Researcher: What surface does the binder cover? The target is a phasin domain-containing protein from Sphingobium, possibly just one domain of it, and the binder is an 80-residue minibinder.

Target sequence: MSKADSPMPLSKNAAQTVVTDLNMAYAKLDDLLAHTLRASANMIEVGRSMGLDPLSGQKIFSDLTRCTNAILQSRQSLVEAHSKAHRIRKRSEVADENLFGCPREKMQSGKAGVPSLFGDMPGSAAA

Starting binder: DFDDDFDVDSDDIEELIREFFKLLKELKKSKSKKSKRVYNTLKSLFGDEAEFESKFSSKEAIVSFLRALIRFIKEVLKNS

Backbone model:
């Protein structure tokens, strides 16, 4: 392996911007989830009180569930992006230490994520 | 103004958004207590038509939610 793969330095400003943007994206997804769940709860309550036909209700509630799942899928993609940003920041902060280590065996396993990045559970796991 | 011929199963986001906001206007005209509660909630959450799509994280999320909203408002108007 040649010198061509030397780590590229990541500026503090670029790293901070990524972290700030990720935190804003979490907030927007959580806000969207909260808003759609509140609207969903209102639709269920009104439907019950007005005697909504069960077949019509099933279609409505099934689509609400699909929406919730799609939002969660978007959130999962954000978790994956967060893990990549964390890995980039670690390379910037520990570039000299990694010159000692040989994490190349992990690269042989391919794109396996660093377990601590996925296992850290972004702060959203405390929700 | 109730339109039974609208294809709620459409994947056309612009068409679904237009139908939602059309029905929201019909909901505003209704005088029933349930219609006012539903209108106030939905208007406060999703009342800006120009920015509605940008609030959603994916096509699947916005299409599924719009379909639920459209079906639901039609049921509320039918029972008003």
């Amino acid at each position: 392996m040649s010198k061509a793969d030397s780590p590229m330095p990541l500026s503090k400003n670029a790293a901070q911007t990524v972290v700030t943007d990720l935190n804003m994206a979490y907030a927007k997804l959580d806000d969207l989830l909260a808003h759609t769940l509140r609207a969903s709860a209102n639709m269920i309550e009104v439907g019950r009180s007005m005697g909504l036909d069960p077949l019509s209700g099933q279609k409505i509630f099934s689509d609400l569930t699909r929406c919730t799942n799609a939002i969660l899928q978007s959130r999962q993609s954000l978790v994956e992006a967060h893990s990549k940003a964390h890995r980039i920041r670690k390379r910037s902060e520990v570039a000299d230490e990694n010159l000692f280590g040989c994490p190349r065996e992990k690269m042989q396993s391919g794109k396996a994520g660093v377990p601590s990045l996925f296992g850290d559970m972004p702060g959203s796991a405390a929700a | 103004d109730f339109d039974d011929d609208f294809d709620v199963d459409s994947d056309d986001i612009e068409e679904l958004i237009r139908e939602f906001f059309k029905l929201l206007k019909e909901l505003k005209k209704s005088k029933s207590k349930k219609s006012k509660r539903v209108y106030n909630t939905l208007k406060s959450l999703f009342g800006d038509e120009a920015e509605f799509e940008s609030k959603f994280s994916s096509k699947e999320a916005i299409v599924s939610f719009l379909r639920a909203l459209i079906r639901f408002i039609k049921e509320v108007l039918k029972n008003s």

Modeller: A mostly helical face, where the target's A39, M43, V46, M50, I60 and L64 form a hydrophobic patch bordered by polar H35, N42, K59, D63 and R66. The binder covers it mainly with helices 2 and 4. Every structure and outcome here is a computed prediction, not a laboratory measurement. Each step alters the template, meaning the best binder so far.

Researcher: Is F65->M, in binder helix 4, harmful or helpful?

Modeller: Very helpful, by prediction, and it becomes the template. The phenylalanine lies against the target's T36, A39, M43, L64 and C67, while methionine keeps only L64 and C67. A flexible chain may fit better than a rigid ring, though the shrinking contacts don't explain the gain.

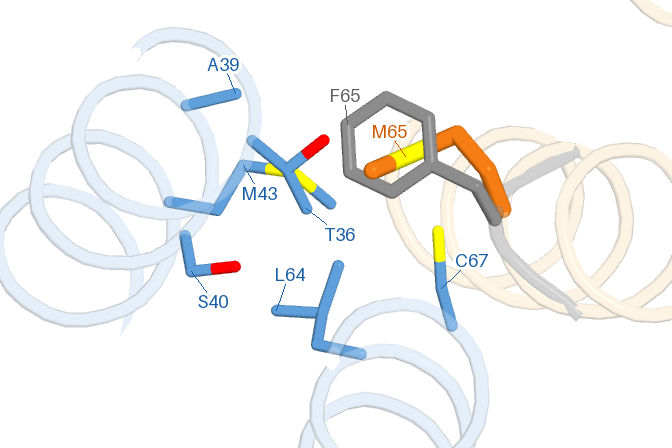
F65->M near target M43, L64 and C67, with the old side chain gray, the new one orange and target residues blue. Each close-up shows one of several predicted models, with close polar atoms joined by dashes; the description keeps to bonds found in a majority of the models.

Researcher: K55->V in helix 3 with F72->L in helix 4 would impair recognition. True?

Modeller: True, predicted recognition weakens, so the template stays. Either residue at binder position 55 only grazes target L32. The smaller L72 keeps the target's M43 and I60 but loses V46. Neither substitution can be blamed alone.

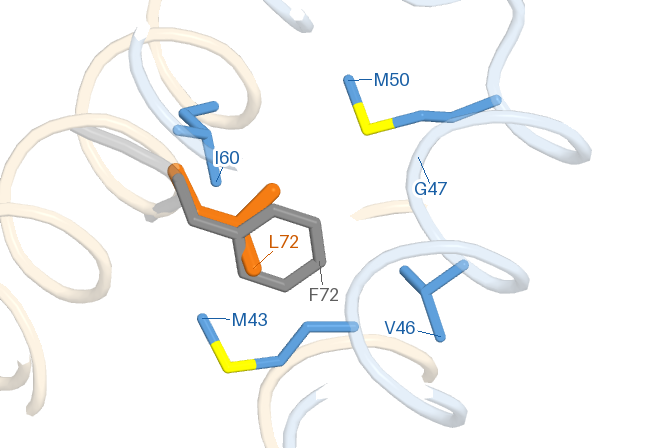
F72->L beside target M43, V46 and I60.

Researcher: Is complex formation favoured by L45->F in helix 2 together with M65->Q?

Modeller: Strongly disfavoured in the prediction, with no reliable arrangement of the complex. Binder L45 sits against target H35 and A39, and M65 against L64 and C67. The ring might crowd its site, or glutamine might be too polar for its neighbours.

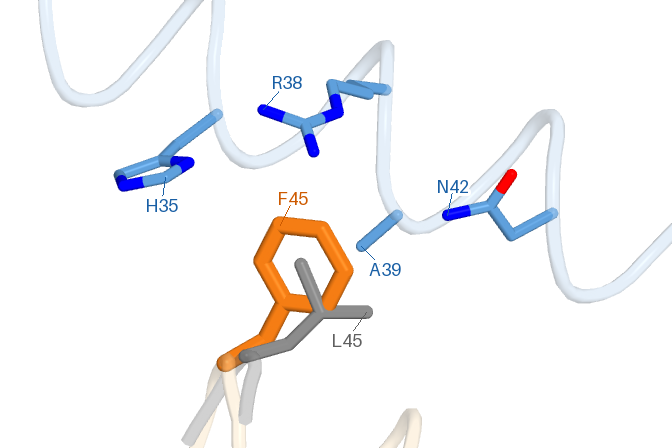
L45->F beside target H35, R38, A39 and N42.

Researcher: Are I13->L, R67->K and N79->K bad news for binding?

Modeller: Yes, predicted binding suffers badly, and the binder's placement becomes uncertain. In the template, I13 in helix 1 has no lasting target contact. On helix 4, R67 is near the target's similarly charged R66, and N79 brushes M50. These sparse contacts don't account for the loss.

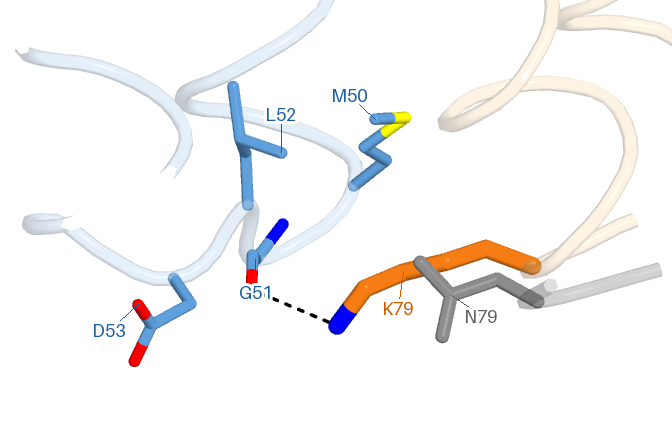
N79->K near target M50, G51 and L52.

Researcher: What is the net effect of R67->Q alone?

Modeller: A large loss in predicted binding. Glutamine removes the positive charge near target R66 and only skims D63. Relieving repulsion ought to help, so the contacts leave this unexplained. Possibly the binder's charge complements the acidic D63.

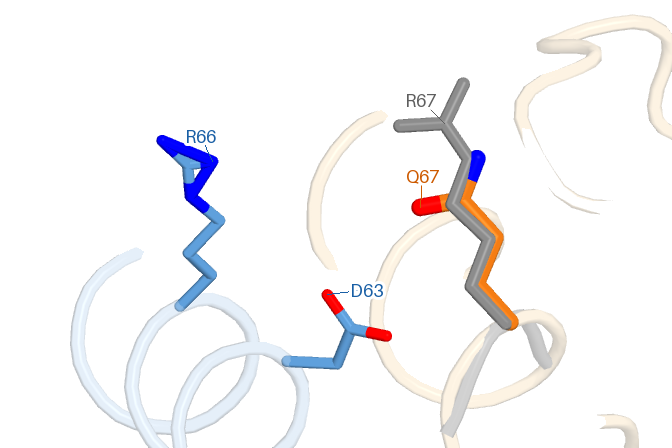
R67->Q near target D63 and R66.

Researcher: May I ask whether F46->V, E60->Q and R71->L are bad news?

Modeller: They are, with a steep predicted decline. In binder helix 2, position 46 loses its hold on target A39. In helix 4, position 60 still meets A70, while L71 keeps I60 but gives up K59 and the salt bridge to D63. Lost packing and lost charge pairing could both contribute.

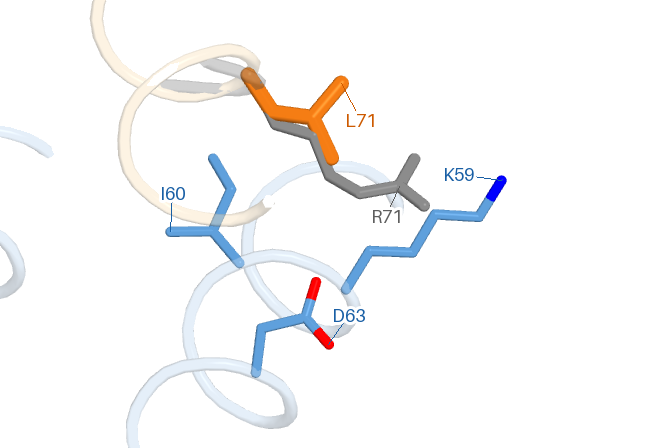
R71->L beside target K59, I60 and D63.

Researcher: Do S58->N, A68->F and F72->H help or harm?

Modeller: They apparently do great harm, as the prediction finds no convincing complex. The binder's loop residue S58 lightly touches target A70 and S74, A68 nestles against D63 and L64, and F72 covers M43, V46 and I60. Bulk at 68 and polarity at 72 are both plausible causes.

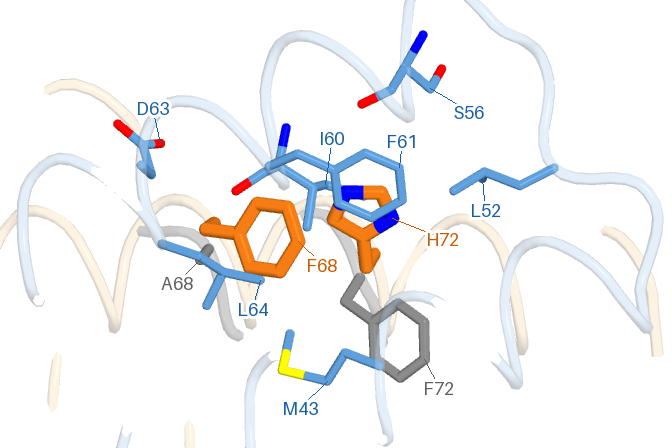
A68->F and F72->H, overlaid on the template's pose, near target M43, I60, D63 and L64.

Researcher: F56->M with R71->V would impair recognition. Is that so?

Modeller: Yes, severely, and no dependable binding mode is predicted. Binder F56 reaches from a loop to target L32 and C67, and R71 pairs with D63. Valine cannot make that salt bridge, but losing the ring at 56 may matter too.

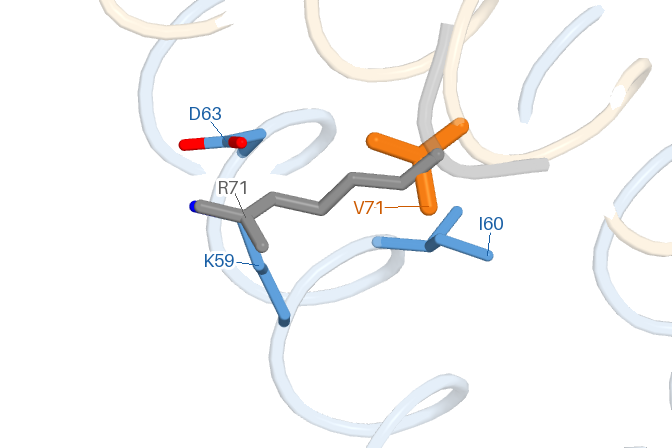
R71->V beside target K59, I60 and D63.

Researcher: Do L45->H and F72->L favour or disfavour the complex?

Modeller: Neither. Predicted formation is about unchanged, so the template stays. Binder H45 keeps target H35 and A39, adds R38, and hydrogen-bonds to H35 and N42, while L72 again loses V46. A gain might be offsetting a loss.

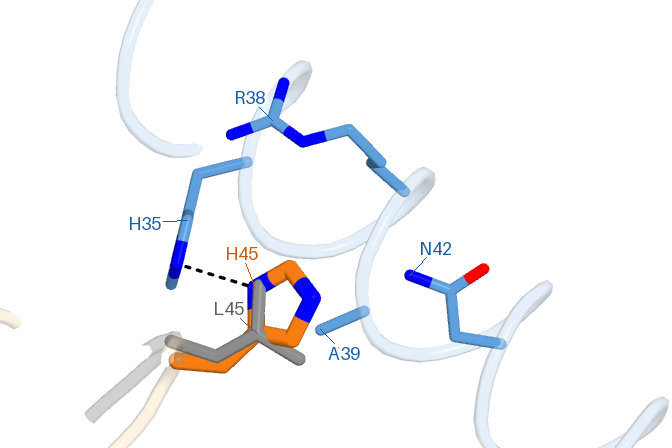
L45->H among target H35, R38, A39 and N42.

Researcher: Is it bad news to combine S58->D, A61->L and R71->Y?

Modeller: Yes, predicted binding falls sharply, with no trustworthy placement. Binder S58 and A61, the latter in helix 4, both skim the target around A70, where added charge or bulk may fit poorly. Tyrosine also cannot replace R71's salt bridge to target D63. The effects can't be separated.

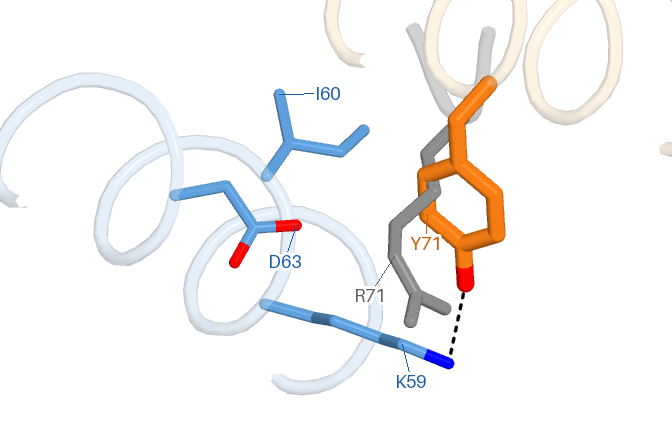
R71->Y beside target K59, I60 and D63.

Researcher: What is the net effect of L45->H with N79->K?

Modeller: A gain in predicted binding, making this the template. Unlike leucine, binder H45 offers side-chain hydrogen bonding, and it engages target H35 and N42 while resting against R38 and A39. The longer K79 lies along M50 and hydrogen-bonds to the backbone of G51. Both plausibly suit the patch's polar edges, so they share the credit.

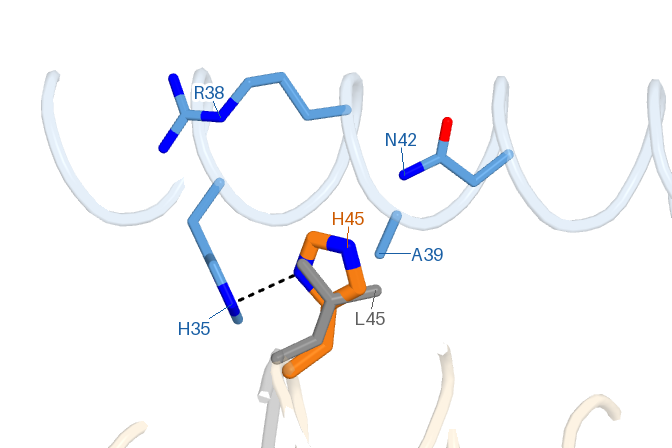
L45->H beside target H35, R38, A39 and N42.

Researcher: Can I ask whether F46->V by itself is bad news?

Modeller: It is: predicted binding drops. Binder F46 rests on target H35 and A39, whereas valine makes no persistent contact and is probably too short to reach.

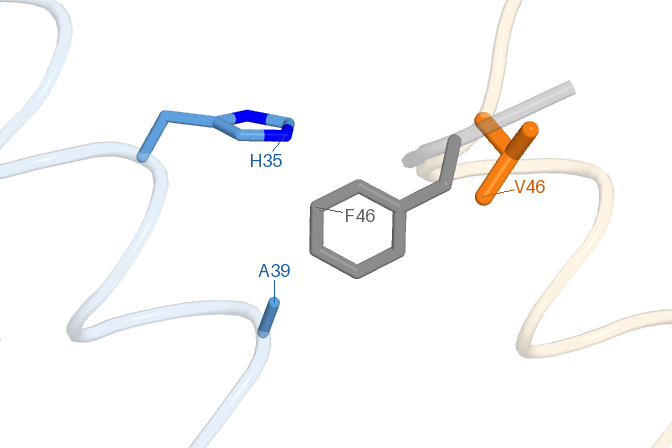
F46->V near target H35 and A39.

Researcher: Is A68->H helpful or harmful?

Modeller: Very harmful, apparently, with no well-defined complex predicted. Binder A68 sits close against target D63 and L64, and there is likely no room for a ring. That would also fit the earlier variant carrying phenylalanine here.

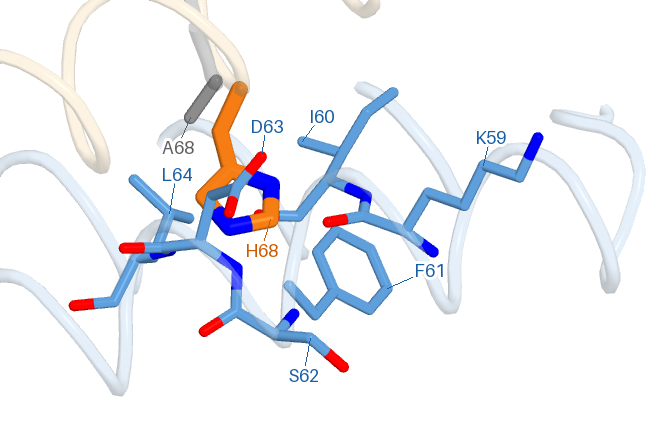
A68->H, overlaid on the template's pose, near target I60, D63 and L64.

Researcher: E75->F, in helix 4, would impair recognition. True?

Modeller: Not true. Predicted recognition holds about steady, and the template is unchanged. Binder E75 touches target L52 and hydrogen-bonds to S56. Phenylalanine gives up S56 and spreads over M50, G51 and L52, while binder K79 loses its contacts with M50 and G51. The exchanges may cancel.

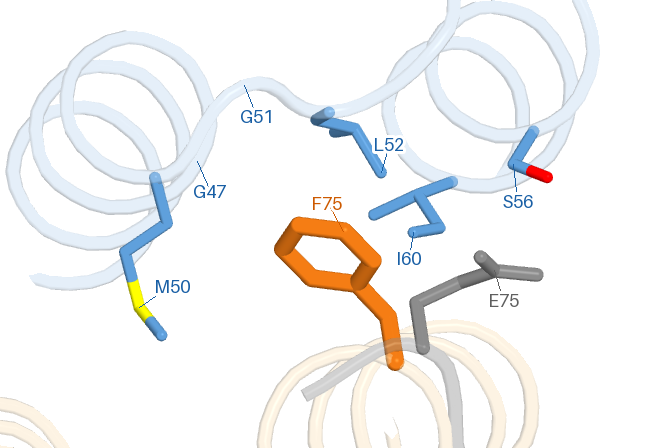
E75->F near target M50, G51, L52 and S56.

Researcher: Is the complex favoured by T41->I in helix 2, with F72->L and E75->F?

Modeller: Favoured, the prediction says, and all three enter the template. Binder T41 only grazes target N42, but isoleucine settles against V46, the residue L72 gives up. L72 keeps M43 and I60, F75 covers M50, G51 and L52, and binder V38 and M65 gain V46 and M43 respectively. The hydrophobic side chains may fit better as a set, and I41 isn't tested alone.

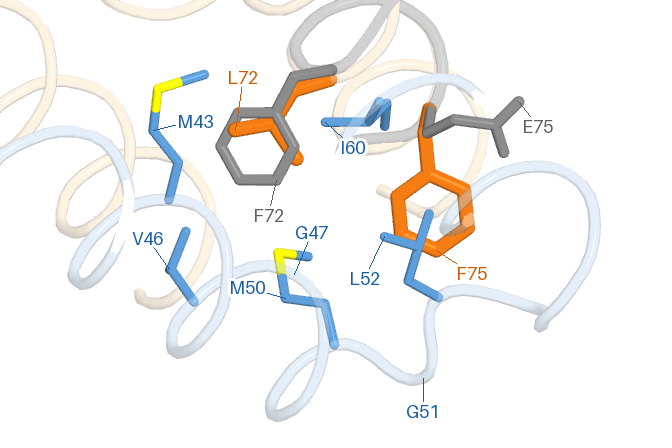
E75->F and F72->L near target M43, M50, L52 and I60.

Researcher: Is R67->K on its own bad news?

Modeller: No, it is about neutral for predicted binding, so the template keeps arginine. Either side chain just brushes target D63. Given the loss with glutamine on an earlier template, positive charge may be what counts here.

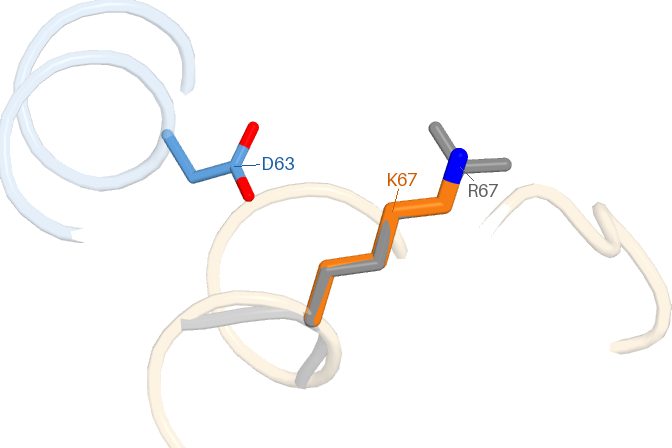
R67->K near target D63.

Researcher: Which design is best overall?

Modeller: The one carrying T41->I, L45->H, F65->M, F72->L, E75->F and N79->K. Its predicted binding is far better than the start's, and its interface is modelled with confidence.

Final binder: DFDDDFDVDSDDIEELIREFFKLLKELKKSKSKKSKRVYNILKSHFGDEAEFESKFSSKEAIVSMLRALIRLIKFVLKKS

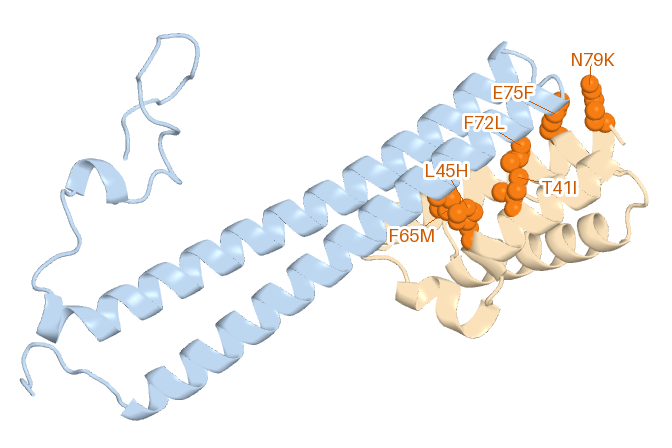
The final complex, with the target pale blue, the binder pale orange and side chains that differ from the start as orange spheres.

Researcher: What does this target want from a binder?

Modeller: The predictions favour hydrophobic cover for the target's M43, V46, M50, I60 and L64, supplied by binder V38, I41, L42, M65, L69, L72, F75 and V76. Methionine over phenylalanine at 65 is the clearest single gain. Leucine at 72 and phenylalanine at 75 feature in a gain only together with I41.

At the edges, they favour a large side chain like binder F46 against target H35 and A39, and hydrogen-bonding H45 toward H35 and N42, which arrives with K79 beside M50. They also favour keeping a positive residue at binder position 67 and the salt bridge from R71 to target D63, although R71 is only ever replaced alongside other substitutions.

They argue against putting a ring at binder position 68, shortening 46 to valine or neutralising 67 with glutamine. More tentatively, they discourage polar side chains at 65 and 72, where the binder meets the hydrophobic patch.